Side-chain swaps in a minibinder against ribonuclease P protein

The starting design is a 71-residue minibinder that lays two helices against a mostly helical patch on the ribonuclease P protein component from Bacteroidota. All structures here are computer models, and all binding effects are predicted from them rather than measured.

Target sequence: MERPLSAVPDQQFPKRERLTSKKKIEELFKKGSSVYLYPFRLQYLPGPPADDARPEVLFSVSKRYFKRAVDRNLIRRRLREAYRTSRAELLGGVPPAKLPACVAFVYTAKEPLAFDLLKKKLILVWQRMLLQEEPPKSSSK

Starting design: NEEESEEEKKEKMKRALKFKLIAFSKLIVQEYNIVKKYIKNGSSEEKIKNAVDEYPLIIEIYDKYYKQYKQ

Computed backbone of the complex, before any changes:
Amino acid sequence: MERPLSAVPDQQFPKRERLTSKKKIEELFKKGSSVYLYPFRLQYLPGPPADDARPEVLFSVSKRYFKRAVDRNLIRRRLREAYRTSRAELLGGVPPAKLPACVAFVYTAKEPLAFDLLKKKLILVWQRMLLQEEPPKSSSK
Amino acid sequence: NEEESEEEKKEKMKRALKFKLIAFSKLIVQEYNIVKKYIKNGSSEEKIKNAVDEYPLIIEIYDKYYKQYKQ
């Protein structure tokens, strides 16, 4: 029995939400800001997002803890699903000026986590990113 | 090209903020249950510490949206 076709194209995200530009990914990891909440490190560049207040997103899983590509791909798929099903909450009530332009979710745990826990942690680490308002820095140097 | 009234925009924002307050209140309860489960199951110190450290974060997020909601 086929499931209803309700997923976005490809079959997780619209193309505009996927961070695929090699140059932008390099900039993100070289110059981006970082926040951490187990199991996630978020790497992000300031916004606003280019279109429709939708950040471009990438999911990364380390070879260090997951030697098999099939295991990494499974985790990556679960992260995409956790993001897709949380997106309304992540973006809702947030002005586009306060959203990042792009974000990489880097999975740092040594084991797969239950989906409900992944979703909760993803929401919390996202909120930690939004809380990272730069305080005024007096000129001391 | 129908634009929402200013009152309609305020109501939508207020509703979104209310849902966030409810959602993060539920996360506090869920966090309690997660910490309790990890301790009872003998989970690693890292796992337990990460769970416990989330209480202040959830409260900080709630306070941020509560302040916005009051406006």
């Amino acid at each position: 029995m086929e499931r209803p076709l309700s997923a976005v194209p490809d079959q997780q995200f619209p193309k505009r939400e996927r961070l695929t530009s090699k140059k932008k990914i390099e900039e993100l990891f070289k110059k981006g800001s970082s926040v951490y909440l187990y199991p996630f490190r978020l790497q992000y560049l300031p916004g606003p997002p280019a279109d429709d207040a939708r950040p471009e997103v990438l999911f990364s899983v380390s070879k260090r803890y997951f030697k098999r590509a099939v295991d990494r791909n499974l985790i990556r798929r679960r992260l995409r699903e956790a993001y897709r099903t949380s997106r309304a909450e992540l973006l809702g009530g947030v002005p586009p000026a306060k959203l990042p332009a792009c974000v990489a979710f880097v999975y740092t745990a040594k084991e797969p986590l239950a989906f409900d826990l992944l979703k909760k942690k993803l929401i919390l680490v996202w909120q930690r990113m939004l809380l990272q308002e730069e305080p005024p820095k007096s000129s001391s140097k | 090209n129908e634009e929402e009234s200013e009152e309609e925009k305020k109501e939508k924002m207020k509703r979104a903020l209310k849902f966030k307050l409810i959602a993060f209140s539920k996360l506090i309860v869920q966090e309690y249950n997660i910490v309790k489960k990890y301790i009872k199951n003998g989970s690693s110190e890292e796992k337990i510490k990460n769970a416990v450290d989330e209480y202040p974060l959830i409260i900080e997020i709630y306070d941020k949206y509560y302040k916005q909601y009051k406006q």

On the binder's first helix, Met13 rests on target Gly93, Lys20 hydrogen-bonds to the target backbone at Glu89 and Gly92, and Phe24 covers target Ile123 and Gln127. Binder Leu27, Glu31 and Ile34 gather around target Lys120. On the second helix, binder Glu54 pairs with target Lys121, while Leu57, Ile58, Glu60, Ile61 and Tyr65 line a target surface formed by Leu37, Leu124, Gln127, Arg128 and Leu131. Every swap is made in the binder and judged against the current lead, initially this design.

1. p.Ala23Phe enlarges a first-helix residue that only grazes target Glu89. Introduced into this binder, it is a large predicted setback. No reliable bound arrangement emerges, perhaps because the ring is hard to accommodate among its present neighbours.

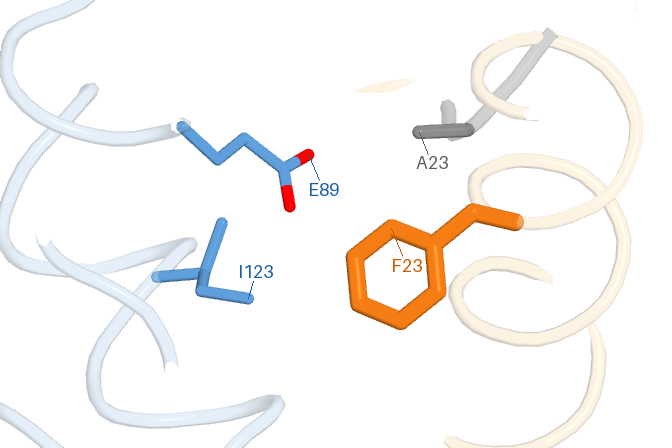
p.Ala23Phe near target Glu89 and Ile123, with the old side chain gray, the new one orange and target residues blue. Throughout, dashed lines are the polar contacts of just the one model drawn; some don't hold up in repeat predictions, and the text doesn't count them.

2. p.Leu57Thr + p.Tyr65Leu replaces the leucine against target Leu37, Leu124 and Arg128, and the tyrosine hydrogen-bonded to target Gln127. The computed binding call is a heavy loss. The complex becomes uncertain. Reduced hydrophobic cover or the missing hydroxyl could be responsible.

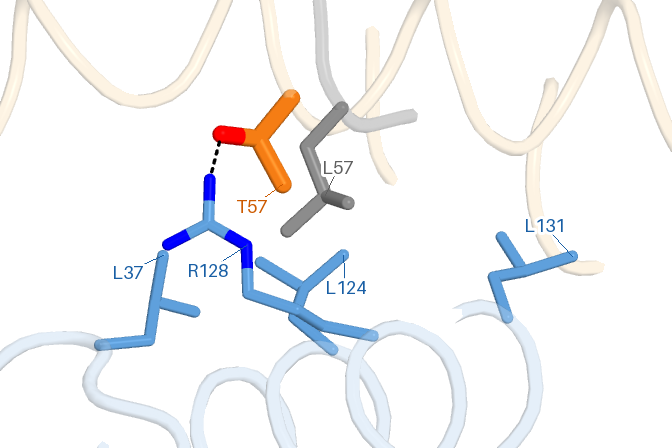
p.Leu57Thr with target Leu37, Leu124, Arg128 and Leu131.

3. p.Ala23Phe + p.Glu31Gln changes the alanine near target Glu89 and the glutamate salt-bridged to target Lys120. The pair leaves a much weaker predicted binder, with no dependable placement. Glutamine cannot keep the charge pair, but p.Ala23Phe alone fares badly too, so the cost at position 31 is unclear.

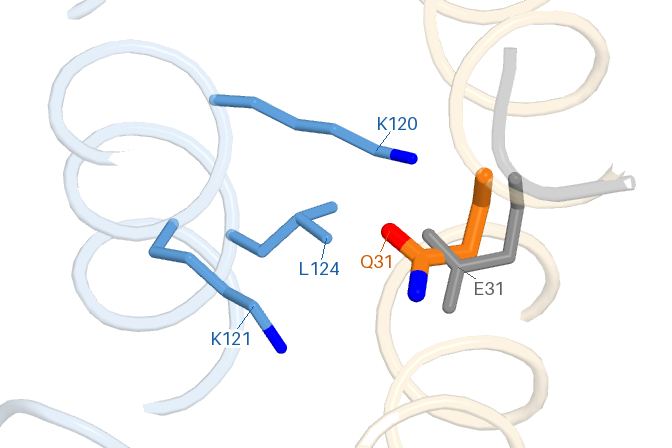
p.Glu31Gln overlaid on the earlier pose, with target Lys120, Lys121 and Leu124.

4. p.Ala16Pro alters a first-helix residue that brushes target Gly93. Against the current lead, the modelled outcome is a large loss. The binder finds no convincing fit, plausibly because proline lacks a backbone amide hydrogen and distorts the helix.

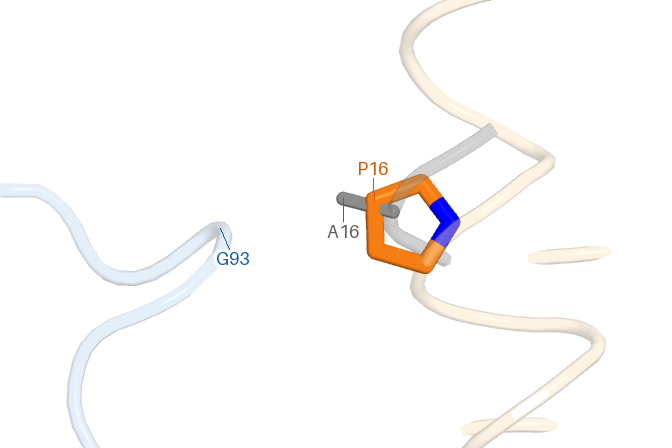
p.Ala16Pro beside target Gly93.

5. p.Lys64Tyr replaces a second-helix lysine in light contact with target Gln127, Leu130 and Leu131. It is predicted to be roughly neutral and is not kept. Tyrosine hydrogen-bonds to target Lys98 and leans on Leu131, so the contacts alone do not explain the lack of gain.

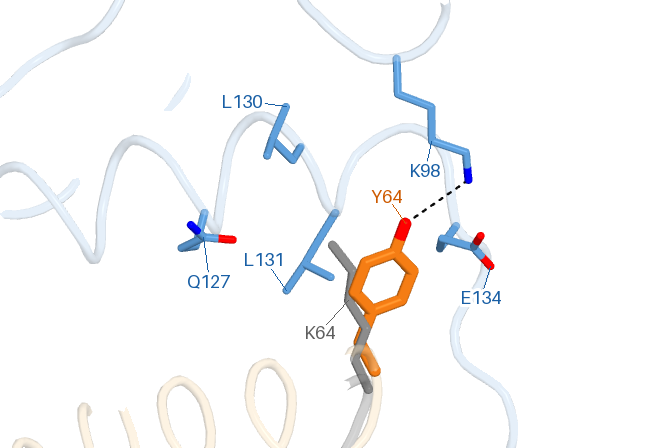
p.Lys64Tyr with target Lys98, Gln127, Leu130, Leu131 and Glu134.

6. p.Lys47Arg changes a second-helix residue that just reaches target Glu111. The computed call is a large loss. No trustworthy complex results, and such a marginal starting contact offers no explanation.

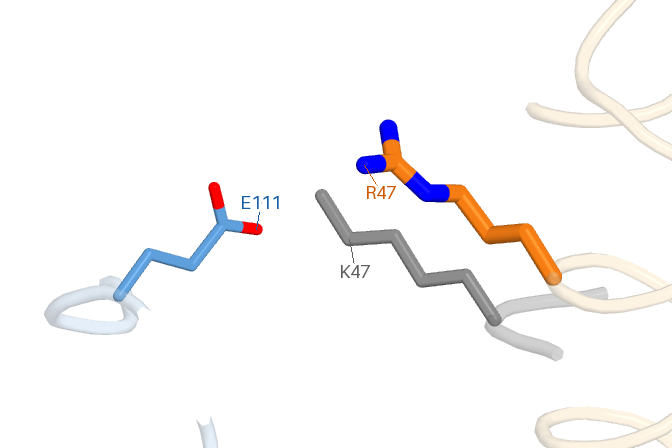
p.Lys47Arg overlaid on the earlier pose, near target Glu111.

7. p.Met13Tyr + p.Tyr65His replaces the methionine on target Gly93 and the tyrosine bonded to target Gln127. This leaves a weaker predicted binder. Binder Tyr13 still meets Gly93 and binder Ala16 picks up target Gly92, but His65 hardly reaches Gln127. That lost hydrogen bond is a plausible cause, though neither swap is tested alone.

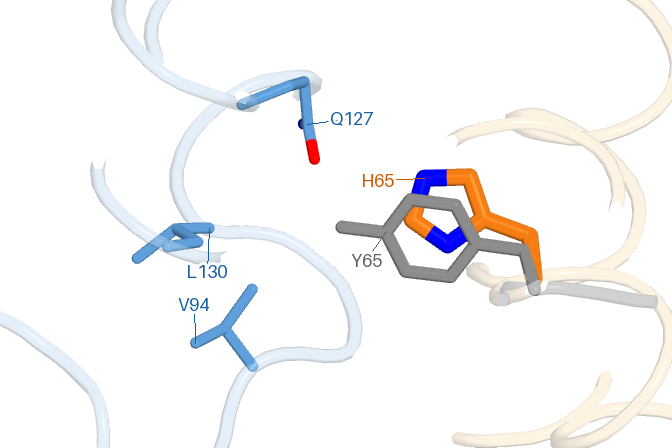
p.Tyr65His with target Val94, Gln127 and Leu130.

8. p.Ala16Ile returns to the alanine brushing target Gly93. The modelled outcome is a gain, and this becomes the current lead. Isoleucine now sits against Gly93. Glycine leaves its backbone accessible, and a larger nonpolar side chain probably covers it without the helix disruption expected of proline.

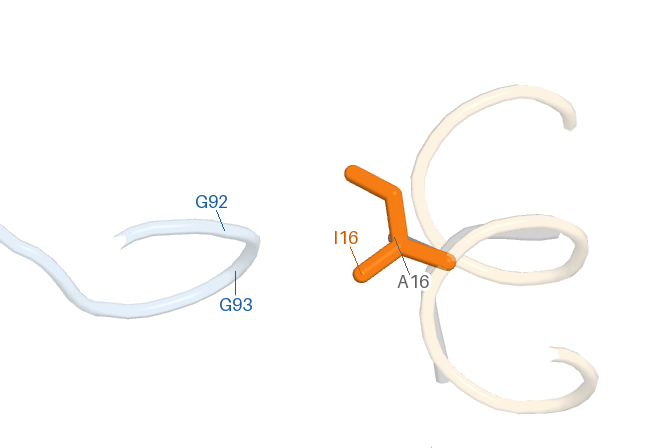
p.Ala16Ile beside target Gly92 and Gly93.

9. p.Ile58Leu reshapes the second-helix side chain resting on target Leu124. In this binder, it is a major predicted setback. The binding mode is unresolved. Since the two residues are the same size, the position of the branch may matter.

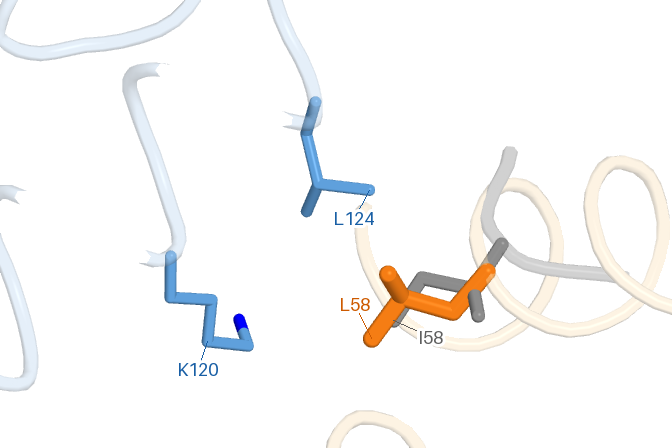
p.Ile58Leu overlaid on the earlier pose, with target Lys120 and Leu124.

10. p.Leu27Glu + p.Lys64Val changes the leucine against target Lys120 and Leu124, and the lysine skimming target Gln127, Leu130 and Leu131. The computed call is a steep loss, without a credible complex. A carboxylate in a nonpolar contact is the likelier culprit, although valine may contribute.

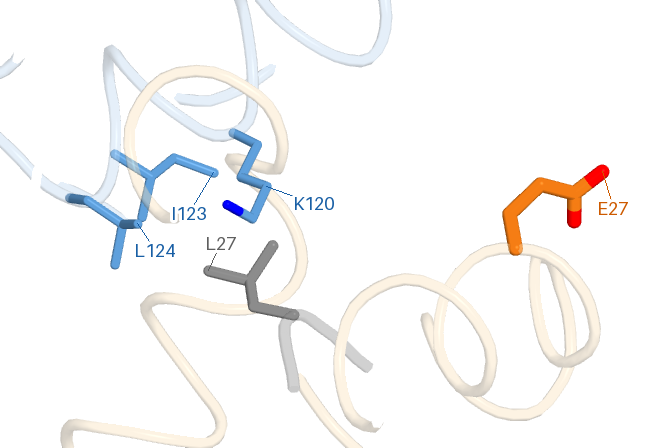
p.Leu27Glu overlaid on the earlier pose, with target Lys120, Ile123 and Leu124.

11. p.Ile16Met + p.Ile34Leu exchanges the isoleucines touching target Gly93 and Lys120, respectively. The resulting binder is predicted to be far weaker, and its placement is uncertain. Both sites stay hydrophobic, which suggests that shape matters at one or both.

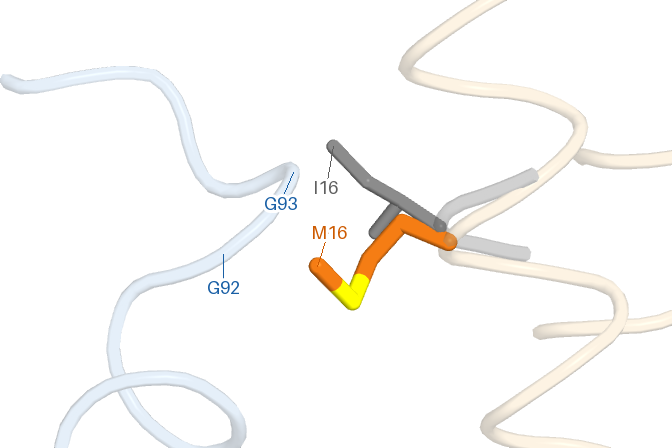
p.Ile16Met overlaid on the earlier pose, beside target Gly92 and Gly93.

12. p.Ile61Leu alters a second-helix residue lying against target Gln127. Compared with the current lead, the modelled outcome is a large loss. There is no reliable pose to inspect, but as at position 58, isoleucine's branching may fit better.

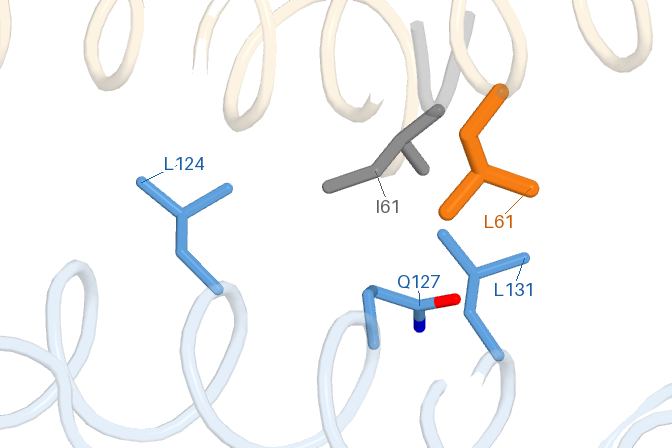
p.Ile61Leu with target Leu124, Gln127 and Leu131.

13. p.Lys26Arg changes a first-helix residue with no consistent target contact. It is an essentially neutral change for predicted binding and is not carried forward. Arginine finds no steady partner either, which probably explains the indifference.

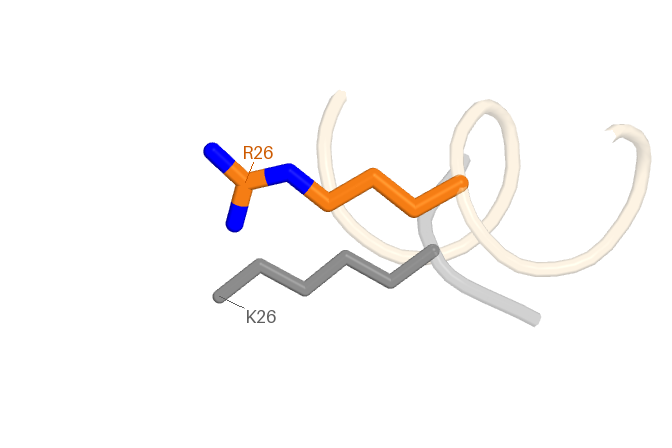
p.Lys26Arg, with no target residue close enough to draw.

14. p.Lys20Phe replaces the lysine bonded to the target backbone at Glu89 and Gly92. The computed call is a severe loss, with no well-defined complex. A phenyl ring cannot donate hydrogen bonds, so those backbone carbonyls probably lose their partner.

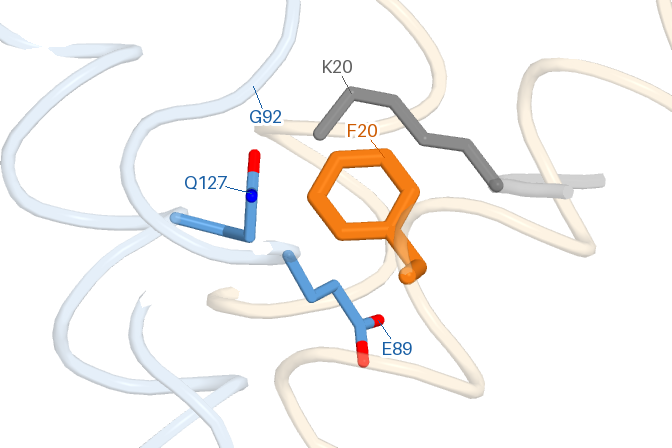
p.Lys20Phe overlaid on the earlier pose, with target Glu89, Gly92 and Gln127.

15. p.Phe24Arg + p.Ile61Glu changes the ring on target Ile123 and Gln127, and the isoleucine that also meets Gln127. This leaves a much weaker predicted binder that cannot be placed reliably. Burying charges in the middle of the interface is likely costly, though the two effects cannot be separated.

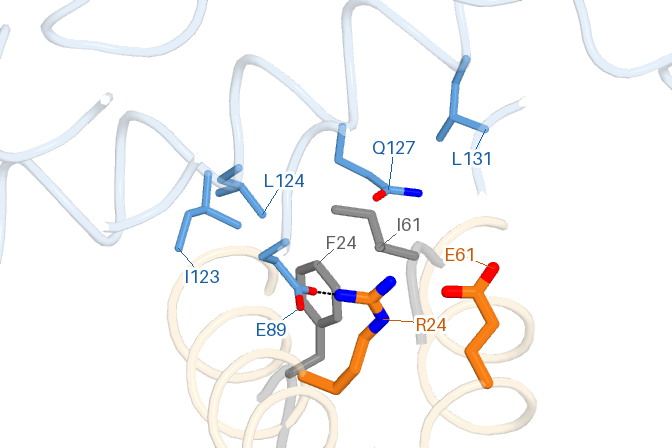
p.Phe24Arg + p.Ile61Glu with target Glu89, Ile123, Leu124, Gln127 and Leu131.

16. p.Gln30Ser shortens a first-helix residue lying along target Lys120. Relative to the current lead, the modelled outcome is a loss. Serine hydrogen-bonds to Lys120, but binder Glu31 and Glu54 lose salt bridges to that lysine, and binder Ile16 leaves target Gly93. The new bond apparently does not repay those losses.

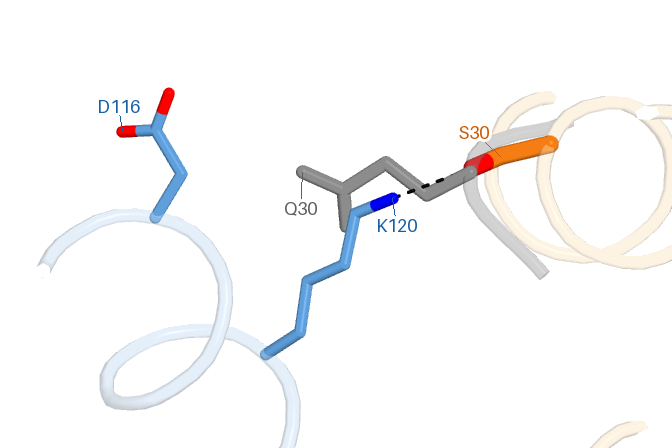
p.Gln30Ser with target Asp116 and Lys120.

17. p.Lys20Gln + p.Ala23Phe changes the lysine bonded to target Glu89 and Gly92, and the alanine grazing Glu89. Together they are a large predicted improvement and give the new current lead. Binder Gln20 hydrogen-bonds to the target backbone at Ala88, Glu89 and Gly92 and nestles against the latter two, while Phe23 covers target Glu89 and Ile123. Binder Phe19 gains target Ala88 and Glu89, Ile16 shifts from target Gly93 to Gly92, and Gln30 lets go of target Lys120. Positions 20 and 23 are a helical turn apart, so glutamine may let the ring settle. That is an inference, since p.Lys20Gln is never tried alone and the earlier Phe23 variants also lack Ile16.

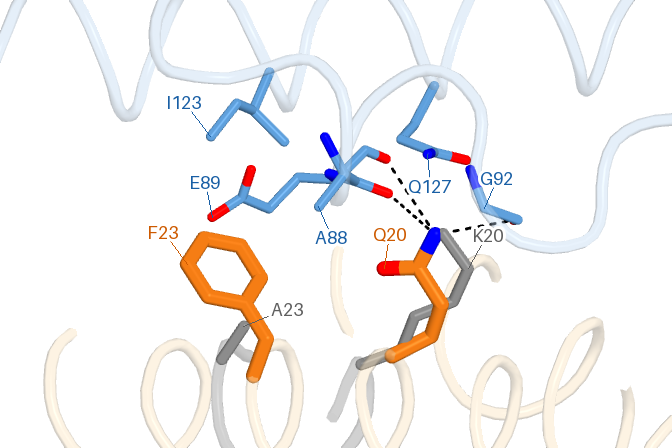
p.Lys20Gln + p.Ala23Phe with target Ala88, Glu89, Gly92, Ile123 and Gln127.

The best design overall is p.Ala16Ile + p.Lys20Gln + p.Ala23Phe. It has a confidently modelled interface and is predicted to bind far better than the start.

Final design: NEEESEEEKKEKMKRILKFQLIFFSKLIVQEYNIVKKYIKNGSSEEKIKNAVDEYPLIIEIYDKYYKQYKQ

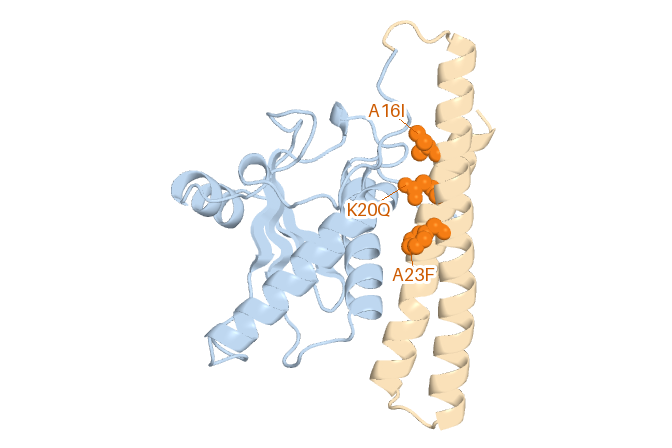
The whole final complex, with the target pale blue, the binder pale orange and side chains that differ from the start as orange spheres.

For this target, the predictions favor close coverage of the stretch from Ala88 to Gly93. On the binder, that means isoleucine at 16, a hydrogen-bond donor at 20, and phenylalanine at 23 when Ile16 and Gln20 accompany it. Along the target helix from Lys120 to Leu131, they favor keeping the binder's nonpolar Phe24, Leu27, Leu57, Ile58 and Ile61, with Tyr65 bonding to target Gln127. Binder Gln30 is preferred to serine, and Glu31 and Glu54 supply charge partners for target Lys120 and Lys121. Several of these preferences rest only on paired swaps or modelled contacts.

The predictions disfavor proline at binder position 16, phenylalanine at 20, charges in the nonpolar centre, and even mild-looking changes such as leucine at 58 or 61 and arginine at 47. Arginine at 26 and tyrosine at 64 appear tolerated but bring no expected gain.